# Fitting a nanobody to the protease inhibitor Inh

A proline sits between a threonine and an aspartate in a loop of Inh, a protease inhibitor from Pseudomonas. Its ring offers a small greasy surface, and its backbone has no hydrogen to donate to a hydrogen bond. Inh is our target, and the binder is a nanobody.

Target sequence: MANSLLLLSPAQLAGNWTFYPQDDVDQACTVRLIAENRAFSPEVKCLQAWLGEVPKSWSPTPDGLFLMGNDGTDIVHMNRIEPGHYEVQLGAQRILVMVRANN

Starting nanobody: QVQLVESGGGLVQAGGSLRLSCAASGFTFSIIQMHWYRQAPGKEREWVAAILVEGGRTHYADSVKGRFTISRDNAKNTVYLQMNSLKPEDTAVYYCNVVVELSDGELIGYWGQGTQVTVSA

Here is the predicted structure of the unmutated complex.
Amino acid sequence: MANSLLLLSPAQLAGNWTFYPQDDVDQACTVRLIAENRAFSPEVKCLQAWLGEVPKSWSPTPDGLFLMGNDGTDIVHMNRIEPGHYEVQLGAQRILVMVRANN
Amino acid sequence: QVQLVESGGGLVQAGGSLRLSCAASGFTFSIIQMHWYRQAPGKEREWVAAILVEGGRTHYADSVKGRFTISRDNAKNTVYLQMNSLKPEDTAVYYCNVVVELSDGELIGYWGQGTQVTVSA
Repeated sequence: MANSLLLLSPAQLAGNWTFYPQDDVDQACTVRLIAENRAFSPEVKCLQAWLGEVPKSWSPTPDGLFLMGNDGTDIVHMNRIEPGHYEVQLGAQRILVMVRANN
Repeated sequence: QVQLVESGGGLVQAGGSLRLSCAASGFTFSIIQMHWYRQAPGKEREWVAAILVEGGRTHYADSVKGRFTISRDNAKNTVYLQMNSLKPEDTAVYYCNVVVELSDGELIGYWGQGTQVTVSA
């Protein structure tokens, strides 16, 4: 059975994650996904340059999660590659990576 | 009691169009996301398109952008997938998926039975 058929709970996705563009790991930032309100702490400001806005919340999907802006508008769908490792292609040349933080 | 019923699949020549429907009924909690996925023979199920109930925003997999349109009829609790410029590679069983939010903030996903789309060269 493919893991893409399993909707993870907010509690299963919560915790510390590091975001970085695949071609520039020095631009990484680490934030916490909060299960109770599906928000971030601190604000994921590092993503502004890549996404054009700062995500305010997130929502699990059967094969990943949405990063969402104000008013619930979705910005991007992060695709689950394997547990603890999500990616999305931003245009033709850039991949945004999201991985569990090593803390 | 909860039901998702897909319809509208069939056989079509490359370059043609189909419109899929998924009617949702029997839900007692708020539907917050509606999706289309597809599964080709021998492959894993892959995401195709989504619509968020609040705001009505849509997202598409790169492989279908510009060709497929997801839409929703709020009054009928029905989601549609308009598929244009179909290619043989679009051949798959197409599945409707609905995500609901429970009163404690937990999410549950439900799947339809699927509808076959076959695109001949």

Residues are numbered sequentially along each chain, without an antibody numbering scheme. Every structure and outcome here comes from computation, and no affinity has been measured. Each candidate is built from, and compared with, the best design so far, called the template.

## CDR3, the N-terminal strand and P62

The first candidate carries N97→I + I108→L, both in the binder's CDR3 loop. The starting design has no reliable pose, so neither old residue has known contacts. The pair seems to help predicted binding and becomes the template. I97 rests on that loop proline, the target's P62, while L108 lies along the target's S4, L5 and L6. Both meet largely nonpolar surface, but this candidate cannot divide the credit.

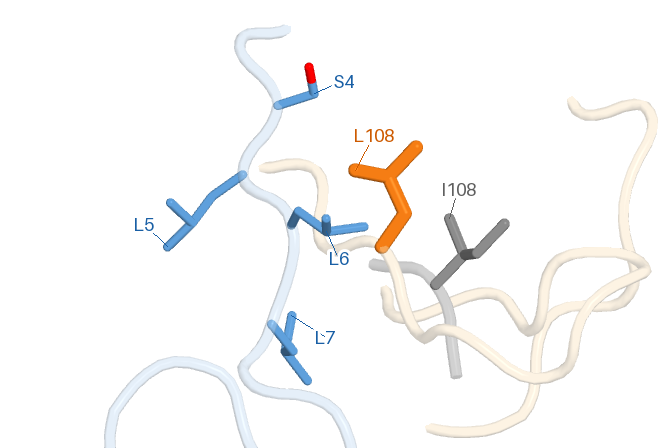
I108→L beside the target's S4, L5, L6 and L7, with the old side chain gray, the new one orange and target residues blue. In every panel, a dashed line is a polar contact in that particular model; the text follows the consensus of the predictions, so the two can differ.

V99→Y replaces a valine that touches the target's L7 and P62. With tyrosine installed, the binder is predicted to be far inferior. No convincing pose emerges, which suggests that the space is too tight for an aromatic ring.

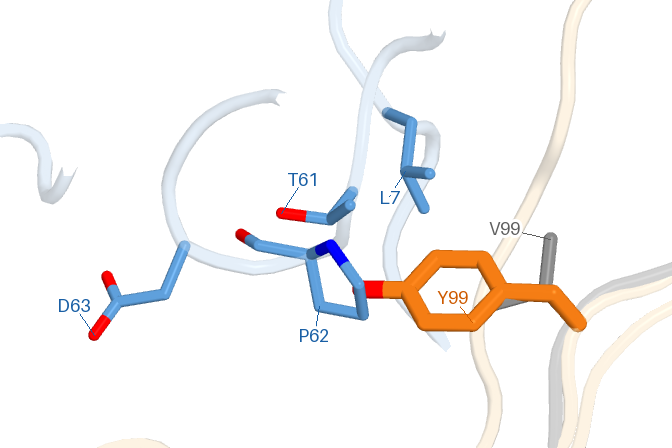
V99→Y laid onto the earlier pose, near the target's L7, T61, P62 and D63.

L107→W changes a leucine that contacts the target's L7 and P60 and shares a backbone hydrogen bond with L7. Set against the template, its predicted affinity comes out ahead, and W107 is carried forward. The tryptophan keeps those contacts and also reaches the target's S9 and P10, probably because its broad ring covers surface that leucine cannot. Elsewhere, the binder's L52 meets the target's M68, its E54 forms a salt bridge with the target's R38, and its Y60 backbone bonds to the target's D74.

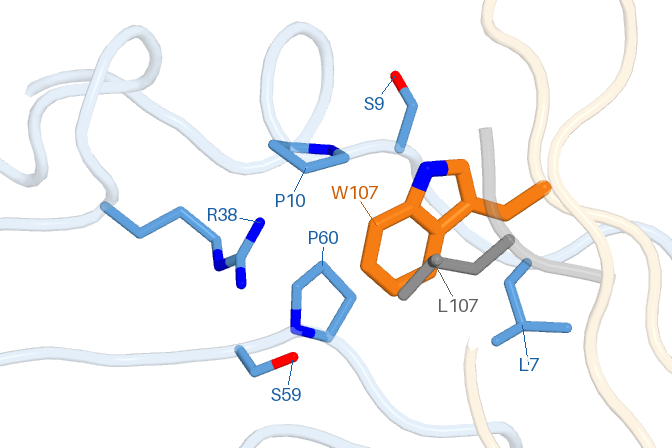
L107→W among the target's L7, S9, P10, R38 and P60.

Next is G109→P, where the glycine makes a backbone hydrogen bond with the target's L5. The result is a looser binder in the model. Proline touches the target's L7, but the bond to L5 disappears, as does the one between the binder's W107 and L7. A rigid residue with no amide hydrogen probably disrupts the pairing of the two backbones.

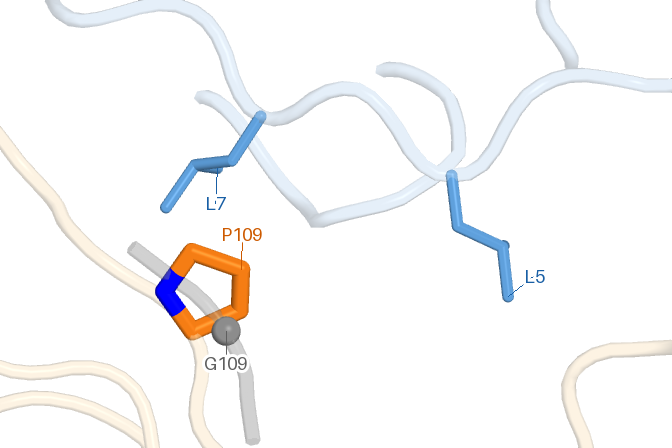
G109→P next to the target's L5 and L7.

W107→L + G109→A alters both the tryptophan covering the target's L7, S9, P10 and P60 and the glycine bonded to its L5. Predicted affinity stands far below the template's. Both backbone bonds survive and A109 touches the target's P62, but L107 falls short of S9 and P10. The lost ring is a plausible cause, though alanine's share is unknown.

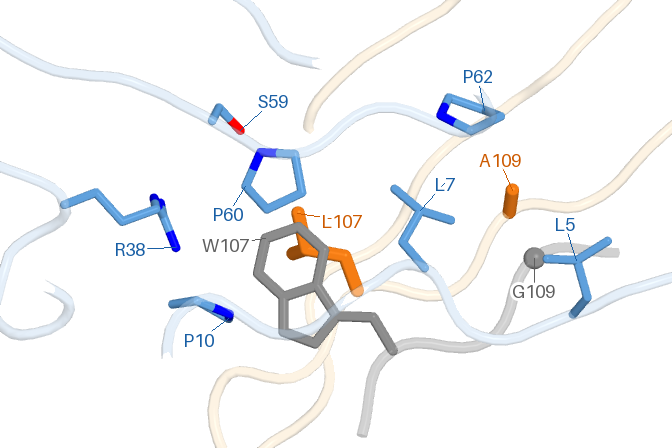
W107→L + G109→A with the target's L5, L7, P10, P60 and P62.

I97→Y swaps the isoleucine resting on the target's P62. If the binder takes it on, predicted engagement is severely impaired. The model finds no dependable pose, perhaps because tyrosine is too bulky here.

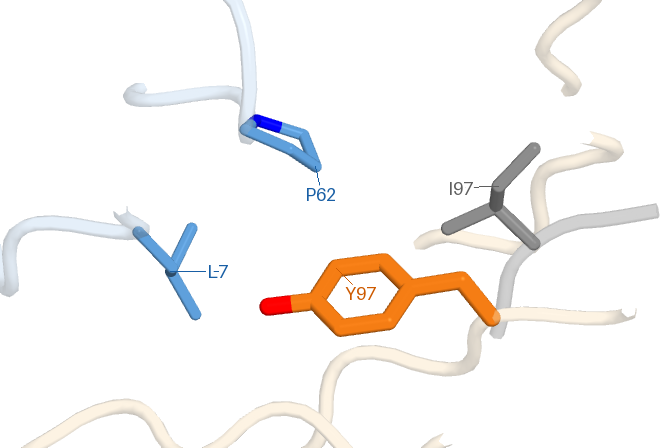
I97→Y near the target's L7 and P62.

## CDR2 and the surface around G72

R57→H changes a CDR2 arginine that lies against the target's D71 and hydrogen-bonds to its backbone. The change seems to help predicted binding greatly, and H57 joins the template. Histidine keeps the bond and settles against the target's G72 and T73. The binder's L52 moves from the target's M68 to G72, its H59 bonds to the G72 backbone, and its W107 reaches the target's R38. A compact ring may let CDR2 seat more snugly, apparently outweighing the loss of the binder's E54 salt bridge.

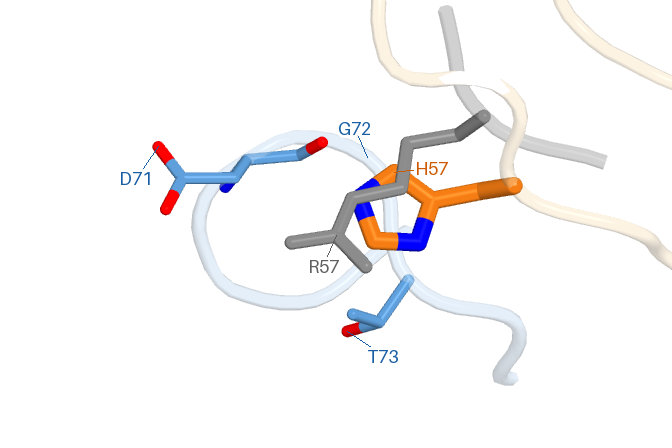
R57→H against the target's D71, G72 and T73.

## Around P62 and the edges of the interface

I97→N restores the starting residue where isoleucine now only grazes the target's P62. With asparagine installed, the binder is expected to be far inferior. N97 makes no lasting target contact, and the binder's W111 loses the target's L5. So light a contact hardly explains so large a drop. A nonpolar side chain here may also support the shape of CDR3.

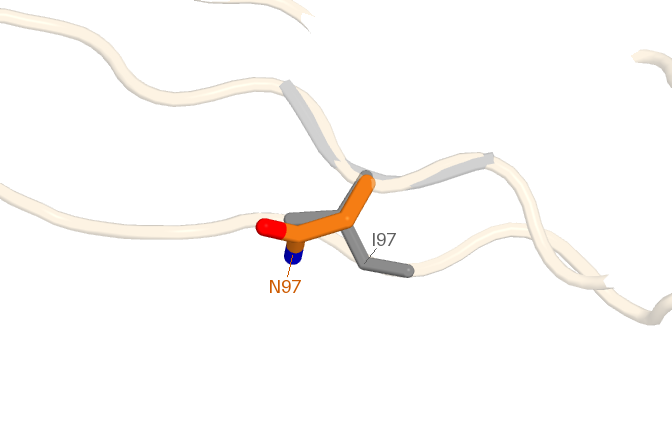
I97→N, with the old binder laid onto the new pose and no target residue close enough to draw.

T58→V + I97→L changes two residues that just brush the target, at its D74 and P62 respectively. The pair's computed affinity comes out behind the template's. L97 sits on P62, but V58 has no steady partner. The binder's H35 also loses the target's T61 and F66, and its W47 loses the target's H77. Either mutation could be responsible.

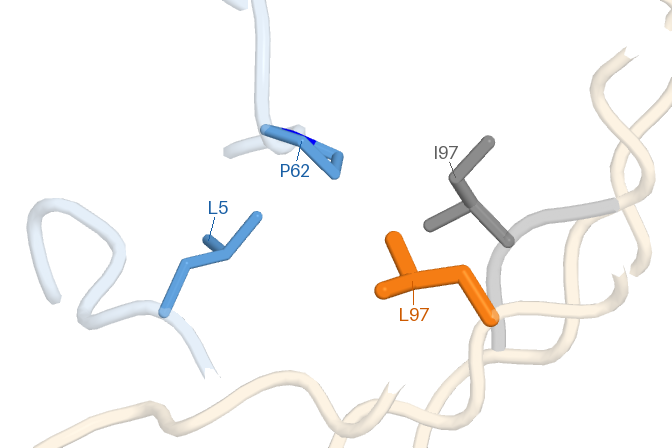
I97→L beside the target's L5 and P62.

S30→P falls in CDR1, on a serine with no regular target contact. The modelled binder is about as tight as the template, which stays in place. Proline makes no contact either, and the binder's L52 slips off the target's G72 at no evident cost.

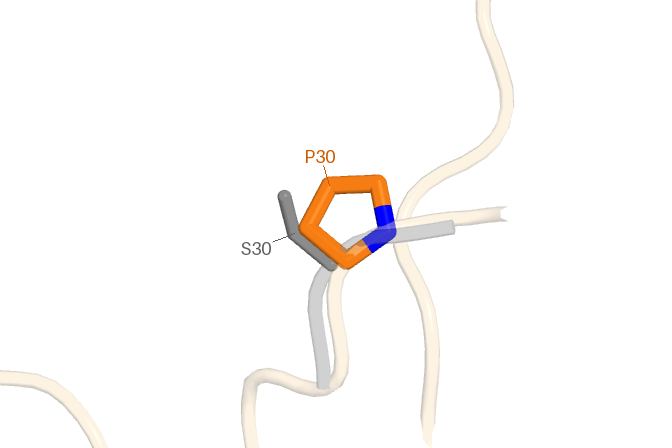
S30→P, with no target residue close enough to draw.

## The target's N-terminal tip and outlying binder positions

I97→N + Y110→H replaces the isoleucine near the target's P62 and a CDR3 tyrosine lying on the target's A2 and S4. Predicted affinity stands far below the template's. Neither new residue holds a contact, the pose shifts, and the binder's Y37 loses its hydrogen bond to the target's D63. I97→N was very costly alone, so histidine's role is unclear.

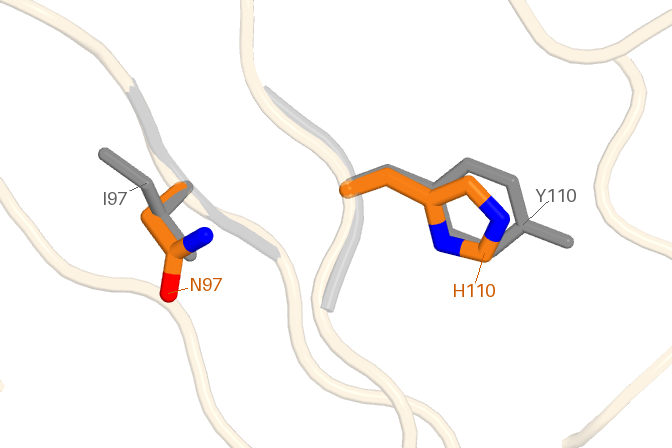
I97→N + Y110→H, with the old binder laid onto the new pose and no target residue close enough to draw.

E106→D + Y110→H pairs the same tyrosine swap with a shortening of the glutamate that touches the target's L6. If the binder takes on both, predicted engagement is impaired. D106 still meets L6, and H110 hydrogen-bonds to the target's S4 but leaves A2 uncovered. The binder's W107 also loses the target's R38. The new bond apparently does not repay the lost packing.

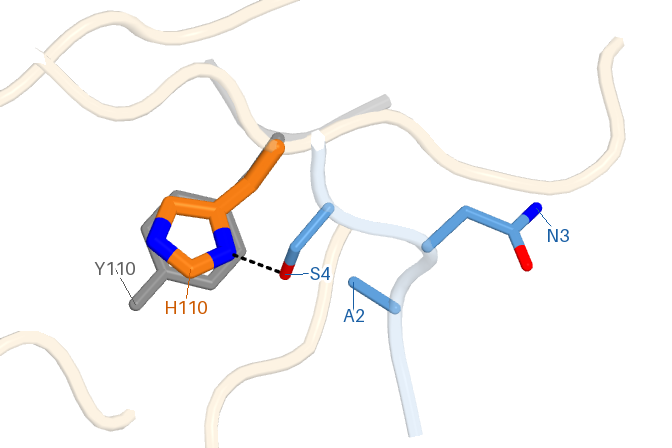
Y110→H with the target's A2, N3 and S4.

S103→P + Y110→H changes a CDR3 serine with no steady contact, along with the tyrosine on the target's A2 and S4. The combination seems to hurt predicted binding. P103 stays clear of the target, and H110 only skims the target's N3 and S4, making it the likelier cause.

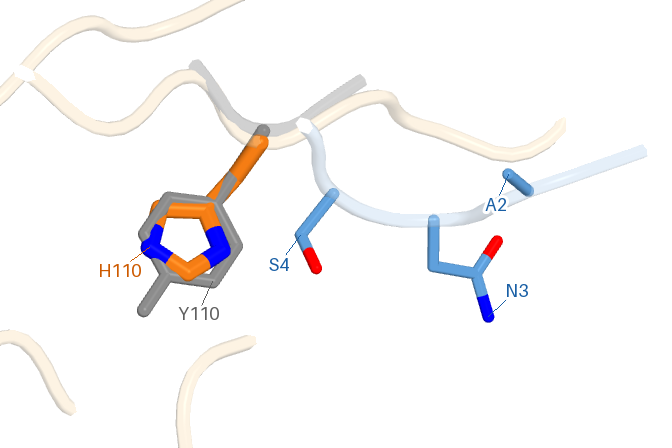
Y110→H near the target's A2, N3 and S4.

Y110→H now comes alone, again replacing the ring on the target's A2 and S4. With it installed, the binder is predicted to be inferior. Histidine scarcely reaches the target's N3 and S4, so this mutation suffices for a loss, possibly because its smaller ring covers less of the tip.

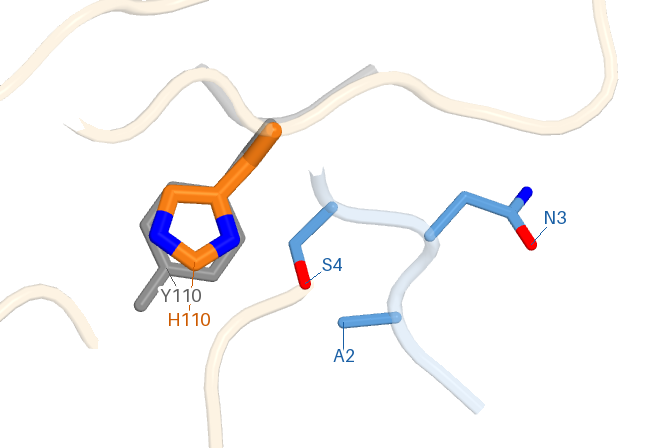
The single mutation Y110→H beside the target's A2, N3 and S4.

I32→V + I97→N changes a CDR1 isoleucine with no stable contact and the one grazing the target's P62. Its predicted affinity comes out far behind. Neither replacement holds on to the target, and the pose shifts, pulling the binder's H35 off the target's T61 and F66. This resembles the other N97 candidates and says little about V32.

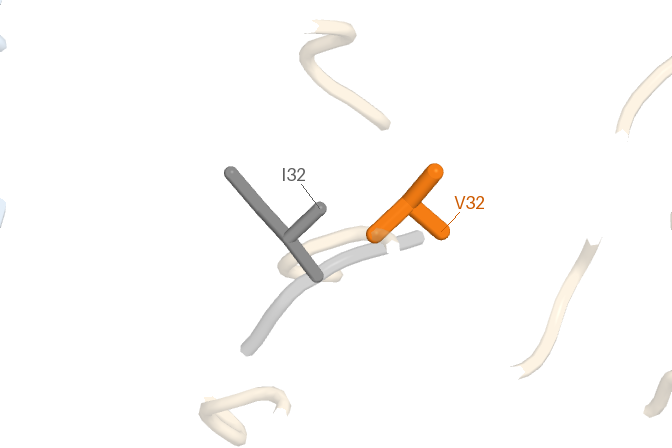
I32→V, with no target residue close enough to draw.

S30→P + Y110→H combines changes to the noncontacting serine and the tyrosine on the target's A2 and S4. The result is modelled to bind about as tightly as the template, and is not adopted. P30 touches nothing on the target, while H110 packs against S4. The contacts do not explain why histidine is tolerated here, so its penalty seems to depend on context.

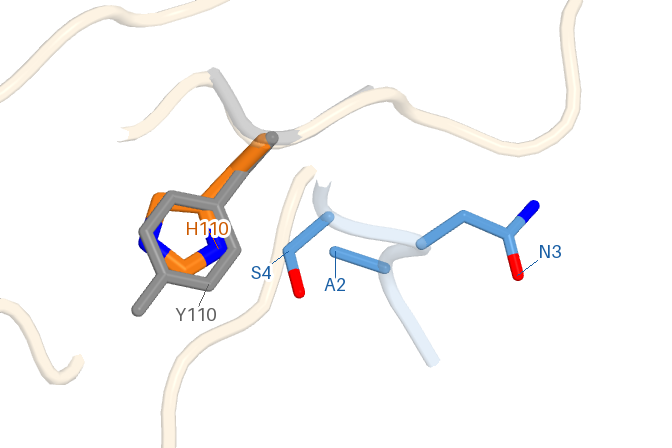
Y110→H, from the candidate that also carries S30→P, with the target's A2, N3 and S4.

## The surfaces near L7 and D74

W107→L replaces the ring that now spans the target's L7, P10, R38 and P60. Predicted affinity stands far below the template's. Leucine keeps the backbone bond and the contacts with L7 and P60, but misses P10 and R38. With no second mutation involved, this points to the value of tryptophan's reach.

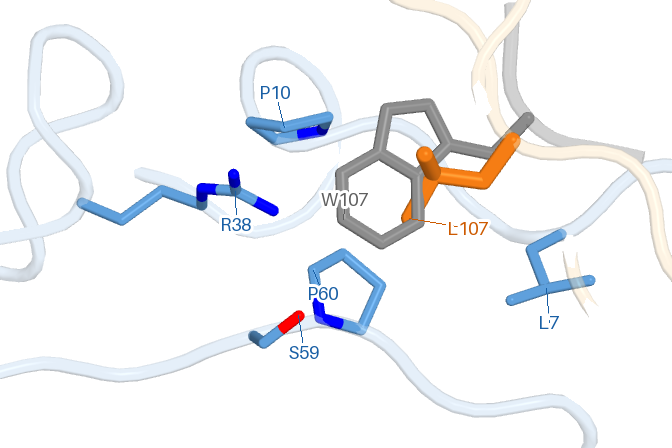
W107→L among the target's L7, P10, R38 and P60.

V99→F changes the valine between the target's L7 and P62. If the binder takes it on, predicted engagement is badly impaired, and no credible pose remains. Phenylalanine lacks tyrosine's hydroxyl yet fares similarly, so bulk is the likely problem.

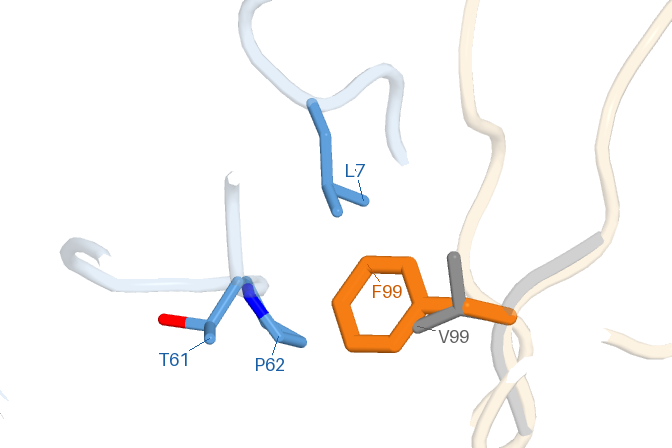
V99→F laid onto the earlier pose, near the target's L7, T61 and P62.

T58→H replaces the CDR2 threonine that lightly touches the target's D74. The change seems to hurt predicted binding. H58 finds no steady partner. The binder's H35, L52 and H57 lose the target's F66, G72 and T73 respectively, although its E54 salt bridge returns. Threonine may help position CDR2, which would also fit the loss seen in the candidate with V58.

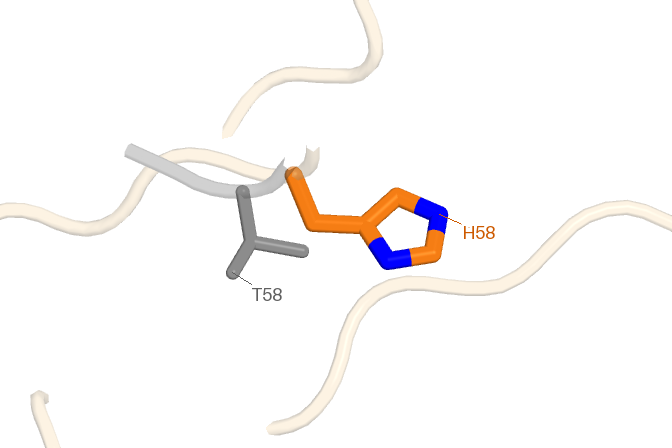
T58→H, with no target residue close enough to draw.

## What Inh wants from a binder

The best design is the R57→H candidate, which carries R57→H + N97→I + L107→W + I108→L relative to the start. It has a confident modelled interface and is predicted to bind far better than the starting nanobody.

Final nanobody: QVQLVESGGGLVQAGGSLRLSCAASGFTFSIIQMHWYRQAPGKEREWVAAILVEGGHTHYADSVKGRFTISRDNAKNTVYLQMNSLKPEDTAVYYCIVVVELSDGEWLGYWGQGTQVTVSA

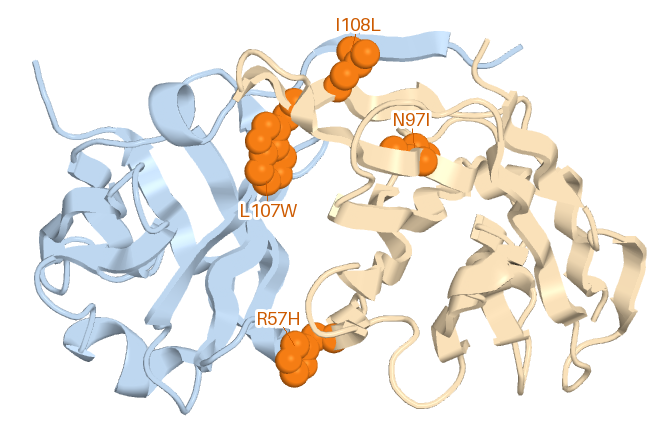
The final complex, with the target pale blue, the binder pale orange and side chains that differ from the start as orange spheres.

The predictions favor a CDR3 that runs along the target's N-terminal strand, with the backbones of the binder's W107, G109 and W111 bonded to the target's L7, L5 and N3. Binder position 107 prefers a broad tryptophan, and 109 does well with glycine. Tyrosine is the safer choice at 110. Leucine fits at 108, though it was never tested alone.

Around the target's P62, the model favors modest aliphatic side chains, with isoleucine at binder position 97 and valine at 99. Near the target's G72 and T73, it prefers a compact histidine at 57, with threonine kept at 58. The binder's H35, W47, A50, L52 and H59 surround the target's F66, and its Y37 bonds to the target's D63, but none of these was varied.

The predictions argue against aromatic rings at binder position 99, tyrosine or asparagine at 97, proline at 109, histidine at 58, and shrinking the ring at 107 to leucine.